The target is the flagellar protein FlhE from Cupriavidus, shown here as a sequence that may be only one domain of it.

Target sequence: MRGPGRAAPRVQACVATGVAALGLATAVPPVRADEGGPGHAWQSVVQGPMLSVRGMRILSPALRPGAMPALATGKVTSVRWQYTFSGVPPHDLQVYLCNGSRCVLLPAAQGHTEAFRGDAAAQDFTFAFLAPGRGALAPVLQGRANQVIVDYR

Starting binder, a 69-residue minibinder: MPSFDIISIRFSEGWTIELTPQSDPEAFYALRYAARSGDDERAERLLRRLLRKYYGPNFNMEFEIEAEQ

Structure prediction before any mutation:
């Protein structure tokens, strides 16, 4: 009697095939802990400024929503940032990320924050750099990429 | 500190320096005096000297001095 064994192997084969194929295309699910609908994001990258002197506050170029700012309607949920330099910045470098509503002190060269939550998402961002004290900053730090990724809905 | 003790310099690449007296008070006050007097050529000359002092002798970016507000 040889009827029923055929159904079980096919079910196993279909499951294994389906899981493997989809896992590659969607292996990066957005890690969203939000309760609302699907989020949106924009990002901007600019060339960071040169830092050469203490006691002088230096602002990055504006980081803008890009070519279609009208599509950035809604409110910020979180912001990810990154800034880099040609060398190791001094440990007392103060770095703020600012939009039109507020400035937020950054604890590290990269990270994320919810401190802009509720601000209009279409606002530009700017990094502000200050090495406190007086005199030359040696060696001179060449700014590299300054980046934000703005999540909003 | 006084709210108007900042001179903002915008570079053509879009970044900005906020000069205060804390880093170089003599250069700051000389530059402020030239700017307040409307002597734009002197103000530019003083600022280029300051920028080359801190950014090196080949620093040659175009900039605008934003008027004291």
């Amino acid at each position: 009697m040889r009827g029923p064994g055929r159904a079980a192997p096919r079910v196993q084969a279909c499951v294994a095939t389906g899981v493997a194929a989809l896992g590659l295309a969607t292996a990066v699910p957005p890690v969203r802990a939000d309760e609302g609908g699907p989020g949106h994001a924009w990002q901007s990258v600019v060339q960071g400024p040169m830092l050469s002197v203490r006691g002088m506050r230096i602002l990055s170029p504006a980081l803008r929503p890009g070519a279609m700012p009208a599509l950035a309607t809604g409110k910020v949920t979180s912001v990810r940032w990154q800034y880099t330099f040609s060398g190791v910045p001094p440990h007392d470098l103060q770095v703020y990320l600012c939009n039109g509503s507020r400035c937020v002190l950054l604890p590290a060269a990269q990270g994320h924050t919810e401190a802009f939550r509720g601000d209009a998402a279409a606002q530009d961002f700017t990094f502000a750099f200050l090495a406190p004290g007086r005199g030359a900053l040696a060696p001179v730090l060449q700014g590299r990429a300054n980046q934000v990724i703005v999540d909003y809905r | 500190m006084p709210s108007f003790d900042i001179i903002s310099i915008r570079f053509s690449e879009g970044w900005t320096i906020e000069l205060t007296p804390q880093s170089d008070p003599e250069a700051f006050y000389a530059l402020r005096y030239a700017a307040r007097s409307g002597d734009d050529e002197r103000a530019e000359r003083l600022l280029r000297r300051l920028l080359r002092k801190y950014y090196g002798p080949n620093f040659n970016m175009e900039f605008e001095i934003e008027a004291e507000q």

The structures and the binding effects described here all come from computation; none has been measured in an experiment.

The first variant carries four mutations: E18D, L19K, Q22M and Y55R. Glu18, on the binder's second strand, pairs with the target's Arg57 through backbone hydrogen bonding and a salt bridge, and also lies against Leu59. Leu19, next along the strand, rests on the target's Met56. Gln22, in the loop that follows, makes only slight contact with Arg134, while Tyr55, on the second helix, uses its side chain to hydrogen-bond to the backbone of Met50 and covers Met50 and Ser52. The variant is predicted to bind far more weakly, so the working design stays unchanged. The model no longer gives a dependable placement for the binder, and the new contacts cannot be read. One likely contributor is L19K, which would set a charged side chain against the nonpolar Met56, but the four mutations cannot be separated.

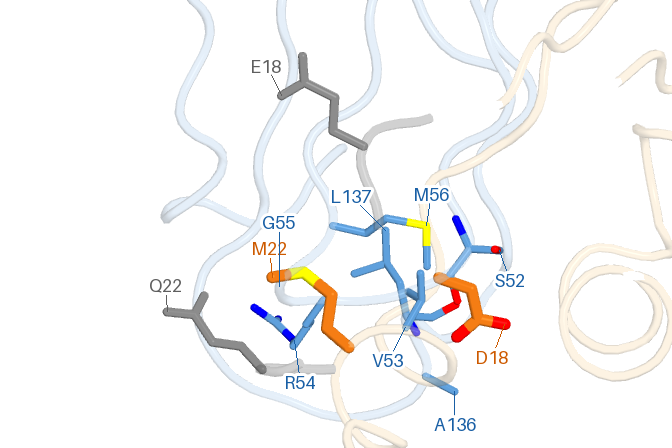
Close-up of E18D and Q22M, with the variant laid onto the earlier design's pose; the old side chains are gray, the new ones orange, and the target's residues, including Ser52, Arg54, Met56 and Ala136, blue. Here and below, any dashes link polar atoms that lie close in one sampled model; only those that persist from model to model count as bonds in the text.

The next variant combines P21A and Q22D, both in the loop after the second strand. Pro21 has no steady contact with the target, and Gln22 only grazes the target's Arg134. The pair is predicted to bind more tightly, and both mutations are carried forward. Asp22 still only grazes Arg134, and Ala21 touches nothing steadily; elsewhere, the binder's Tyr55 gains a hydrogen bond to the target's Ser52. A negative charge near the positive Arg134 is a plausible source of the gain, though P21A could share in it.

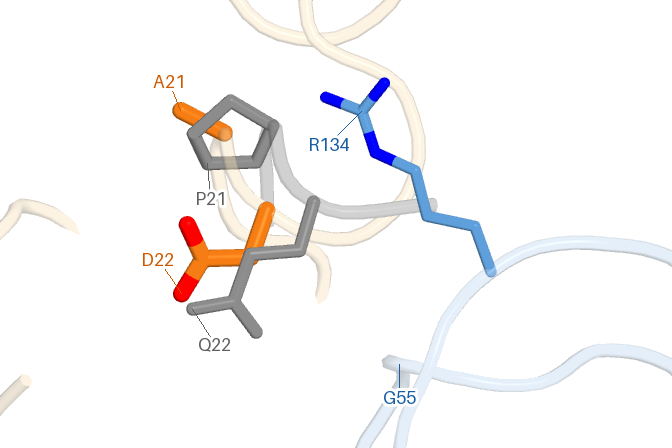
Close-up of P21A and Q22D near the target's Gly55 and Arg134.

T16I comes next, alone. Thr16 sits in the middle of the binder's second strand, where its backbone hydrogen-bonds with the backbone of the target's Leu59 and its side chain lies against the same residue. With isoleucine there, the modelled interaction gets weaker, and threonine is kept. The listed contacts do not explain this: Ile16 keeps both the backbone pairing and the packing on Leu59.

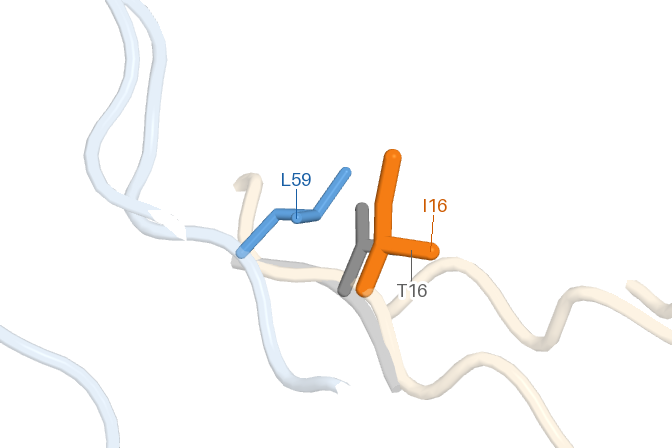
Close-up of T16I beside the target's Leu59.

R10Y moves to the binder's first strand. Arg10 has no steady contact with the target, so any effect must be indirect. The variant is predicted to bind more weakly, and Arg10 remains in the working design. Tyr10 does not touch the target steadily either, but the modelled pose shifts, and the binder's Pro25 loses its packing on the target's Arg134. That lost contact may account for some of the drop.

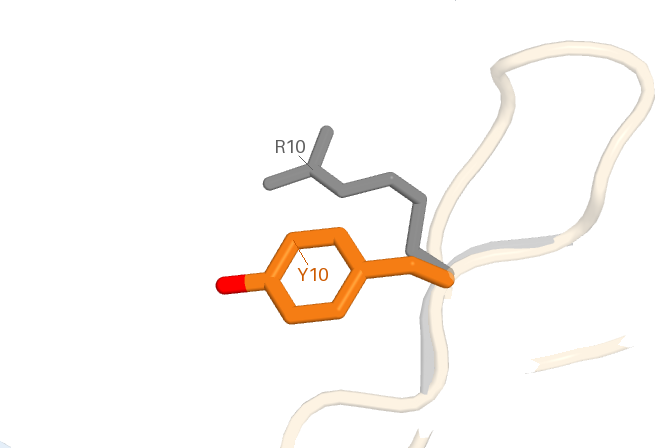
Close-up of R10Y, with the old binder laid onto the new pose; no target residue lies close enough to be drawn.

L19M returns to the second strand, where Leu19 packs against the target's Met56. This time one nonpolar side chain replaces another. The variant is predicted to bind more tightly, and Met19 joins the working design. It keeps the contact with Met56, while the pose shifts and the binder's Phe59 comes to rest on the target's Met50. Methionine is nonpolar and flexible, which probably lets it fit well against another methionine.

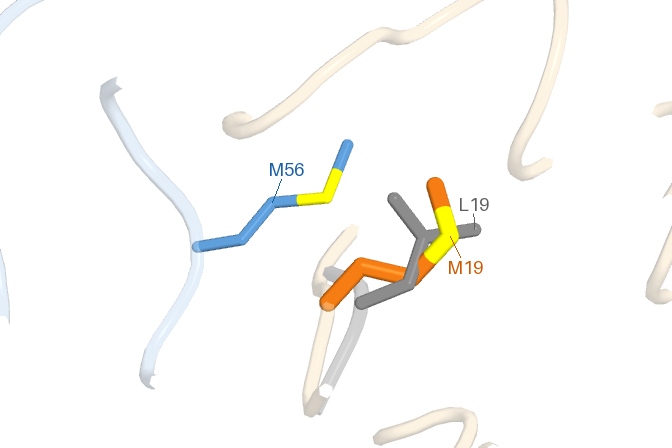
Close-up of L19M at the target's Met56, with the old binder laid onto the new pose.

Another variant makes four mutations: W15V, E18G, I65L and E68N. Trp15, on the second strand, spreads over the target's Pro49, Met50, Ile58 and Pro61. Glu18 holds its backbone pairing and salt bridge with Arg57 and its packing on Leu59. Ile65 and Glu68, on the third strand, have no steady contact with the target. The modelled interaction becomes far weaker, and none of the four is kept. The binder's placement is too uncertain to list new contacts. Valine is much smaller than tryptophan and glycine has no charge to offer Arg57, so both interface mutations probably hurt, in proportions this variant cannot reveal.

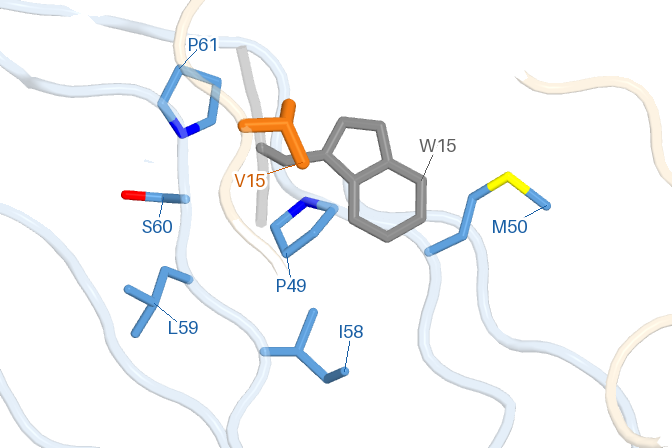
Close-up of W15V, with the variant laid onto the earlier design's pose, among the target's Pro49, Met50, Ile58 and Pro61.

T16S, E18F, E62Q and E66A are then tried together. Thr16 has its backbone pairing and packing with Leu59, and Glu18 its ties to Arg57 and Leu59. Glu62, in a loop, brushes the target's Arg2 and Gly3, and Glu66, on the third strand, brushes the target's Gln12. This combination is predicted to bind far more weakly, and the working design stands. No reliable interface emerges from the model. Phenylalanine cannot form the salt bridge that Glu18 makes with Arg57, which is a likely part of the loss, but the other three mutations may add to it.

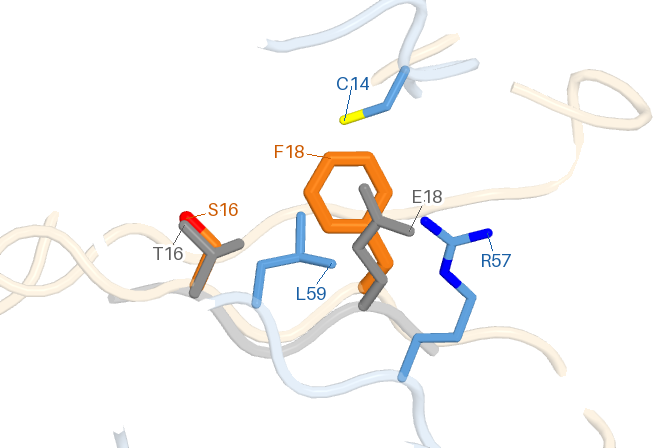
Close-up of T16S and E18F, with the variant laid onto the earlier design's pose, near the target's Cys14, Arg57 and Leu59.

R10Y and T16I, each already seen alone, now appear together in a working design that contains Met19. Arg10 still lacks a steady target contact, and Thr16 still pairs with and packs on Leu59. The double variant is predicted to bind more weakly, and neither mutation is kept. The pose shifts, yet Tyr10 remains without a steady contact and Ile16 repeats the contacts of Thr16, so the contacts offer no clear reason.

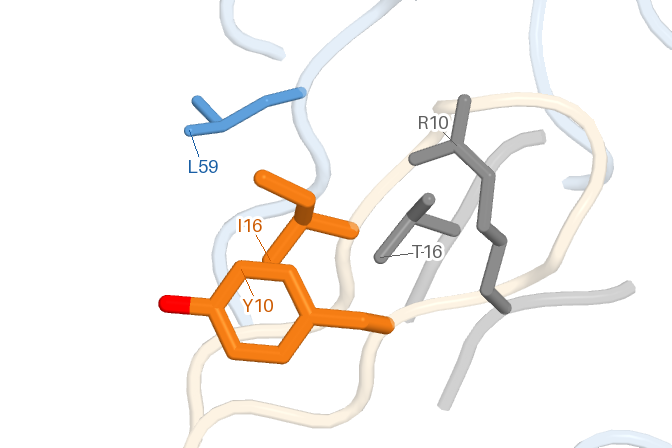
Close-up of R10Y and T16I, with the target's Leu59.

E18W and Y55L change two of the interface residues at once. Glu18 provides the backbone pairing and salt bridge with Arg57, and Tyr55 the side-chain hydrogen bond to the backbone of Met50 along with packing on Met50 and Ser52. The modelled interaction is far weaker, and both original residues stay. The model gives no trustworthy placement from which to read contacts. Tryptophan lacks the negative charge that Arg57 meets in Glu18, and leucine cannot make tyrosine's side-chain hydrogen bond; either loss, or both, could be responsible.

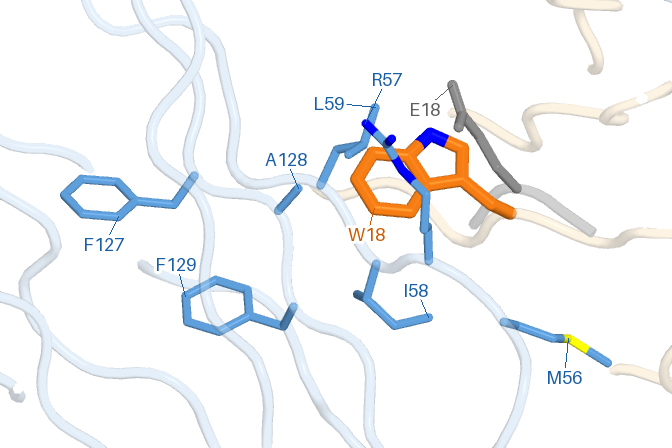
Close-up of E18W, with the variant laid onto the earlier design's pose, near the target's Met56, Arg57, Ile58 and Leu59.

R10Y is next tested by itself in the design with Met19. The starting point is the same as before: Arg10 has no steady contact with the target. Here predicted binding is about the same, and arginine is retained. The pose shifts, but Tyr10 gains no steady contact. Comparison with the double variant suggests that T16I, rather than R10Y alone, brought the cost there.

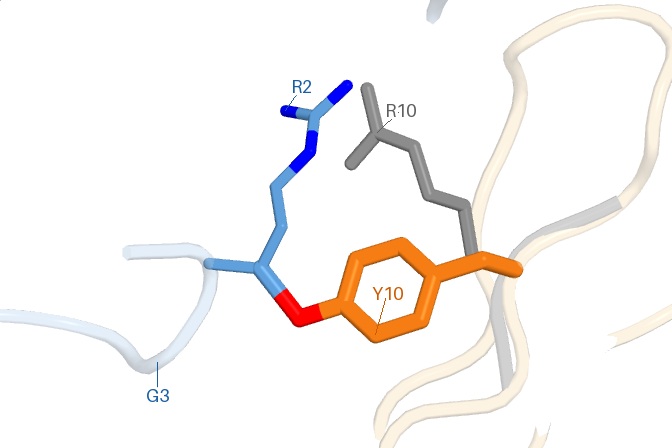
Close-up of R10Y, with the target's Arg2 and Gly3.

A four-mutation variant follows: I6R and R10Y on the first strand, S12A in the loop after it, and L31I on the first helix. None of the four original residues has a steady contact with the target. The variant is predicted to bind more tightly, and all four mutations enter the working design. The new residues make no steady contact either, although the pose shifts. R10Y alone left the prediction about level in this same background, so the gain seems to need at least one of its companions; the contacts do not show which.

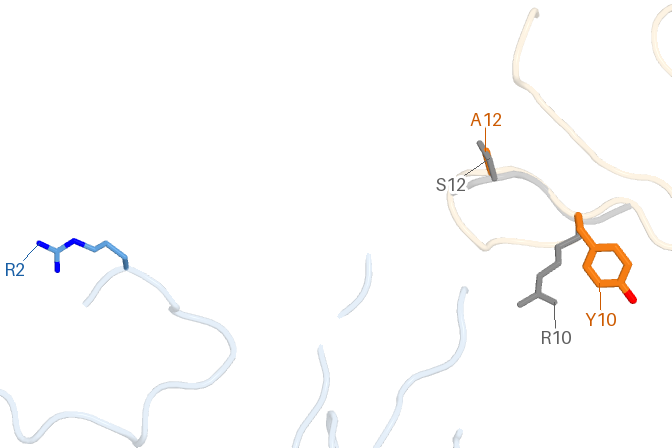
Close-up of R10Y and S12A, with the target's Arg2.

T16I is now tried alone in this updated design. Thr16 keeps its backbone pairing with Leu59 and its packing on that residue. The prediction is about level with the working design, and threonine stays. Ile16 makes the same contacts, while the pose shifts. The cost seen earlier does not recur, which suggests that the effect of this mutation depends on the rest of the binder.

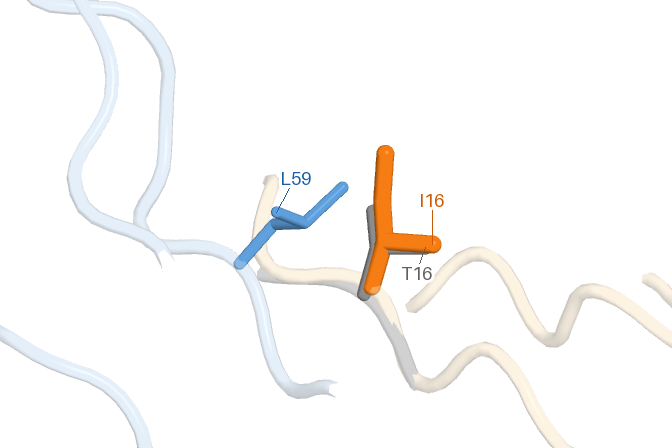
Close-up of T16I against the target's Leu59.

D24E lengthens an acidic side chain in the loop after the second strand. Asp24 has no steady contact with the target. The variant is predicted to bind more tightly, and Glu24 is carried forward. It now lightly touches the target's Met56, even though the pose shifts and the binder's Pro25 loses its packing on Arg134. The extra length of glutamate probably helps it reach Met56.

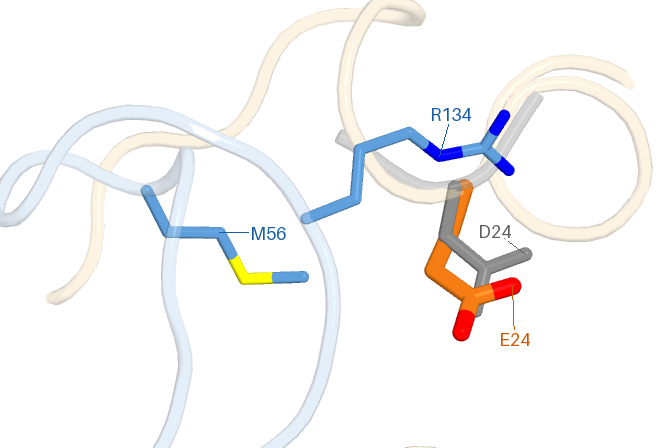
Close-up of D24E, with the target's Met56 and Arg134.

T16I is next paired with A67L. Thr16 has its usual pairing and packing with Leu59, while Ala67, on the third strand, has no steady contact with the target. Together they are predicted to bind more tightly, and both are kept. Ile16 preserves the contacts with Leu59, Leu67 touches nothing steadily, and the binder's Glu24 now packs more fully on Met56. T16I alone gave no gain in the preceding test, so A67L or the combination may matter, but the cause remains open.

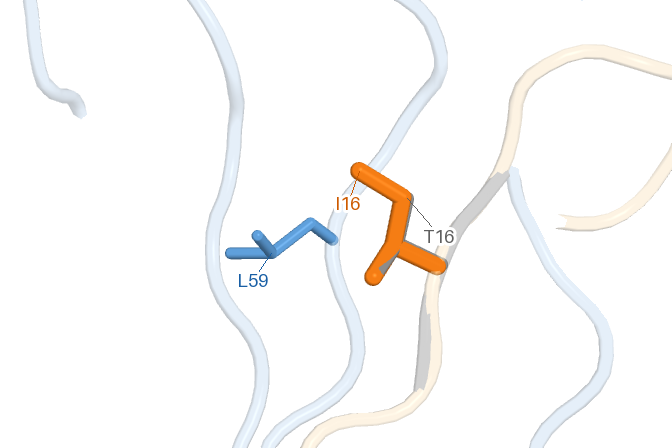
Close-up of T16I at the target's Leu59.

I16T reverses that strand mutation and is joined by P57A, in a loop. Ile16 pairs with and packs on Leu59; Pro57 has no steady contact with the target. Predicted binding is about the same, so the working design keeps Ile16 and Pro57. Thr16 recovers the same contacts with Leu59, and Ala57 adds none. This fits the idea that threonine and isoleucine are close to interchangeable here, although P57A could be masking a small difference.

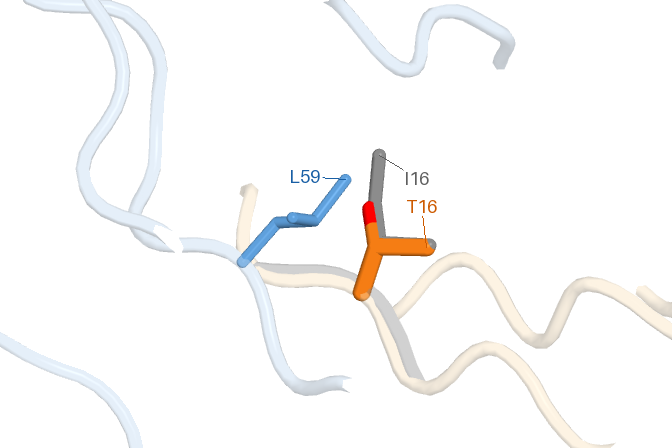
Close-up of I16T at the target's Leu59, with the old binder laid onto the new pose.

W15I and I16F alter neighboring residues on the second strand. Trp15 covers Pro49, Met50, Ile58 and Pro61, and Ile16 pairs with and packs on Leu59. The variant is predicted to bind far more weakly, and the working design is unchanged. The model again yields no dependable set of contacts. Isoleucine is smaller than tryptophan and not aromatic, so it probably cannot cover the same nonpolar patch, though I16F may also contribute.

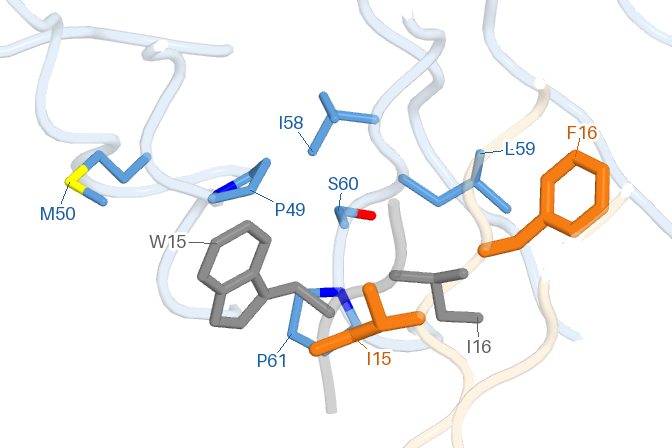
Close-up of W15I and I16F, with the target's Pro49, Met50, Ile58, Leu59 and Pro61.

The best design overall is therefore the one that combines P21A, Q22D, L19M, I6R, R10Y, S12A, L31I, D24E, T16I and A67L. It is predicted to bind far more tightly than the starting binder, with a confidently modelled interface.

Final binder sequence: MPSFDRISIYFAEGWIIEMTADSEPEAFYAIRYAARSGDDERAERLLRRLLRKYYGPNFNMEFEIELEQ

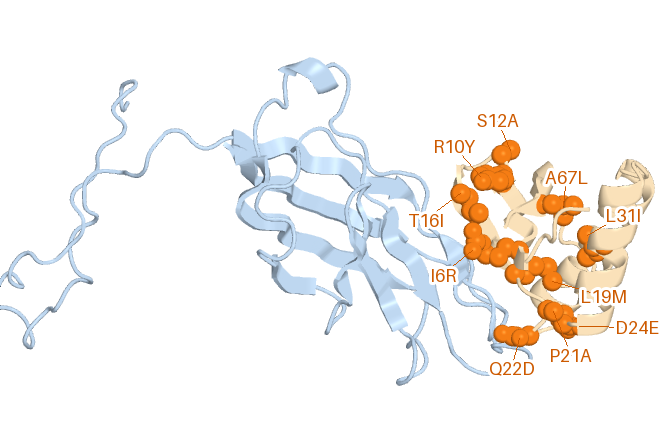
The whole final complex, with the target pale blue, the binder pale orange, and the side chains that differ from the start shown as orange spheres.

For this target, the predictions favor a binder whose second strand pairs with the target strand around Arg57 to Leu59. At position 15 they favor a large aromatic side chain, tryptophan, over the nonpolar patch of Pro49, Met50, Ile58 and Pro61; both variants with a smaller residue there fall far behind, though each carries other mutations. At position 18 they favor glutamate, opposite Arg57. Aspartate, glycine, phenylalanine and tryptophan all appear only in variants that do far worse, so even a shorter acid is doubtful, but none was tested alone.

Position 19 wants a nonpolar side chain against Met56, with methionine preferred to leucine; lysine is best avoided, with the caution that it came in a group. Position 16 accepts threonine or isoleucine against Leu59, depending on the background, while serine and phenylalanine occur only in failing combinations. At position 55, tyrosine both packs and hydrogen-bonds near Met50, and replacing it with arginine or leucine looks risky.

In the loop, aspartate at 22 suits the surroundings of Arg134, where its backbone hydrogen-bonds in the final model, and glutamate at 24 reaches Met56. Away from the interface, changes can still move the pose, so they are best judged in the current design rather than assumed neutral.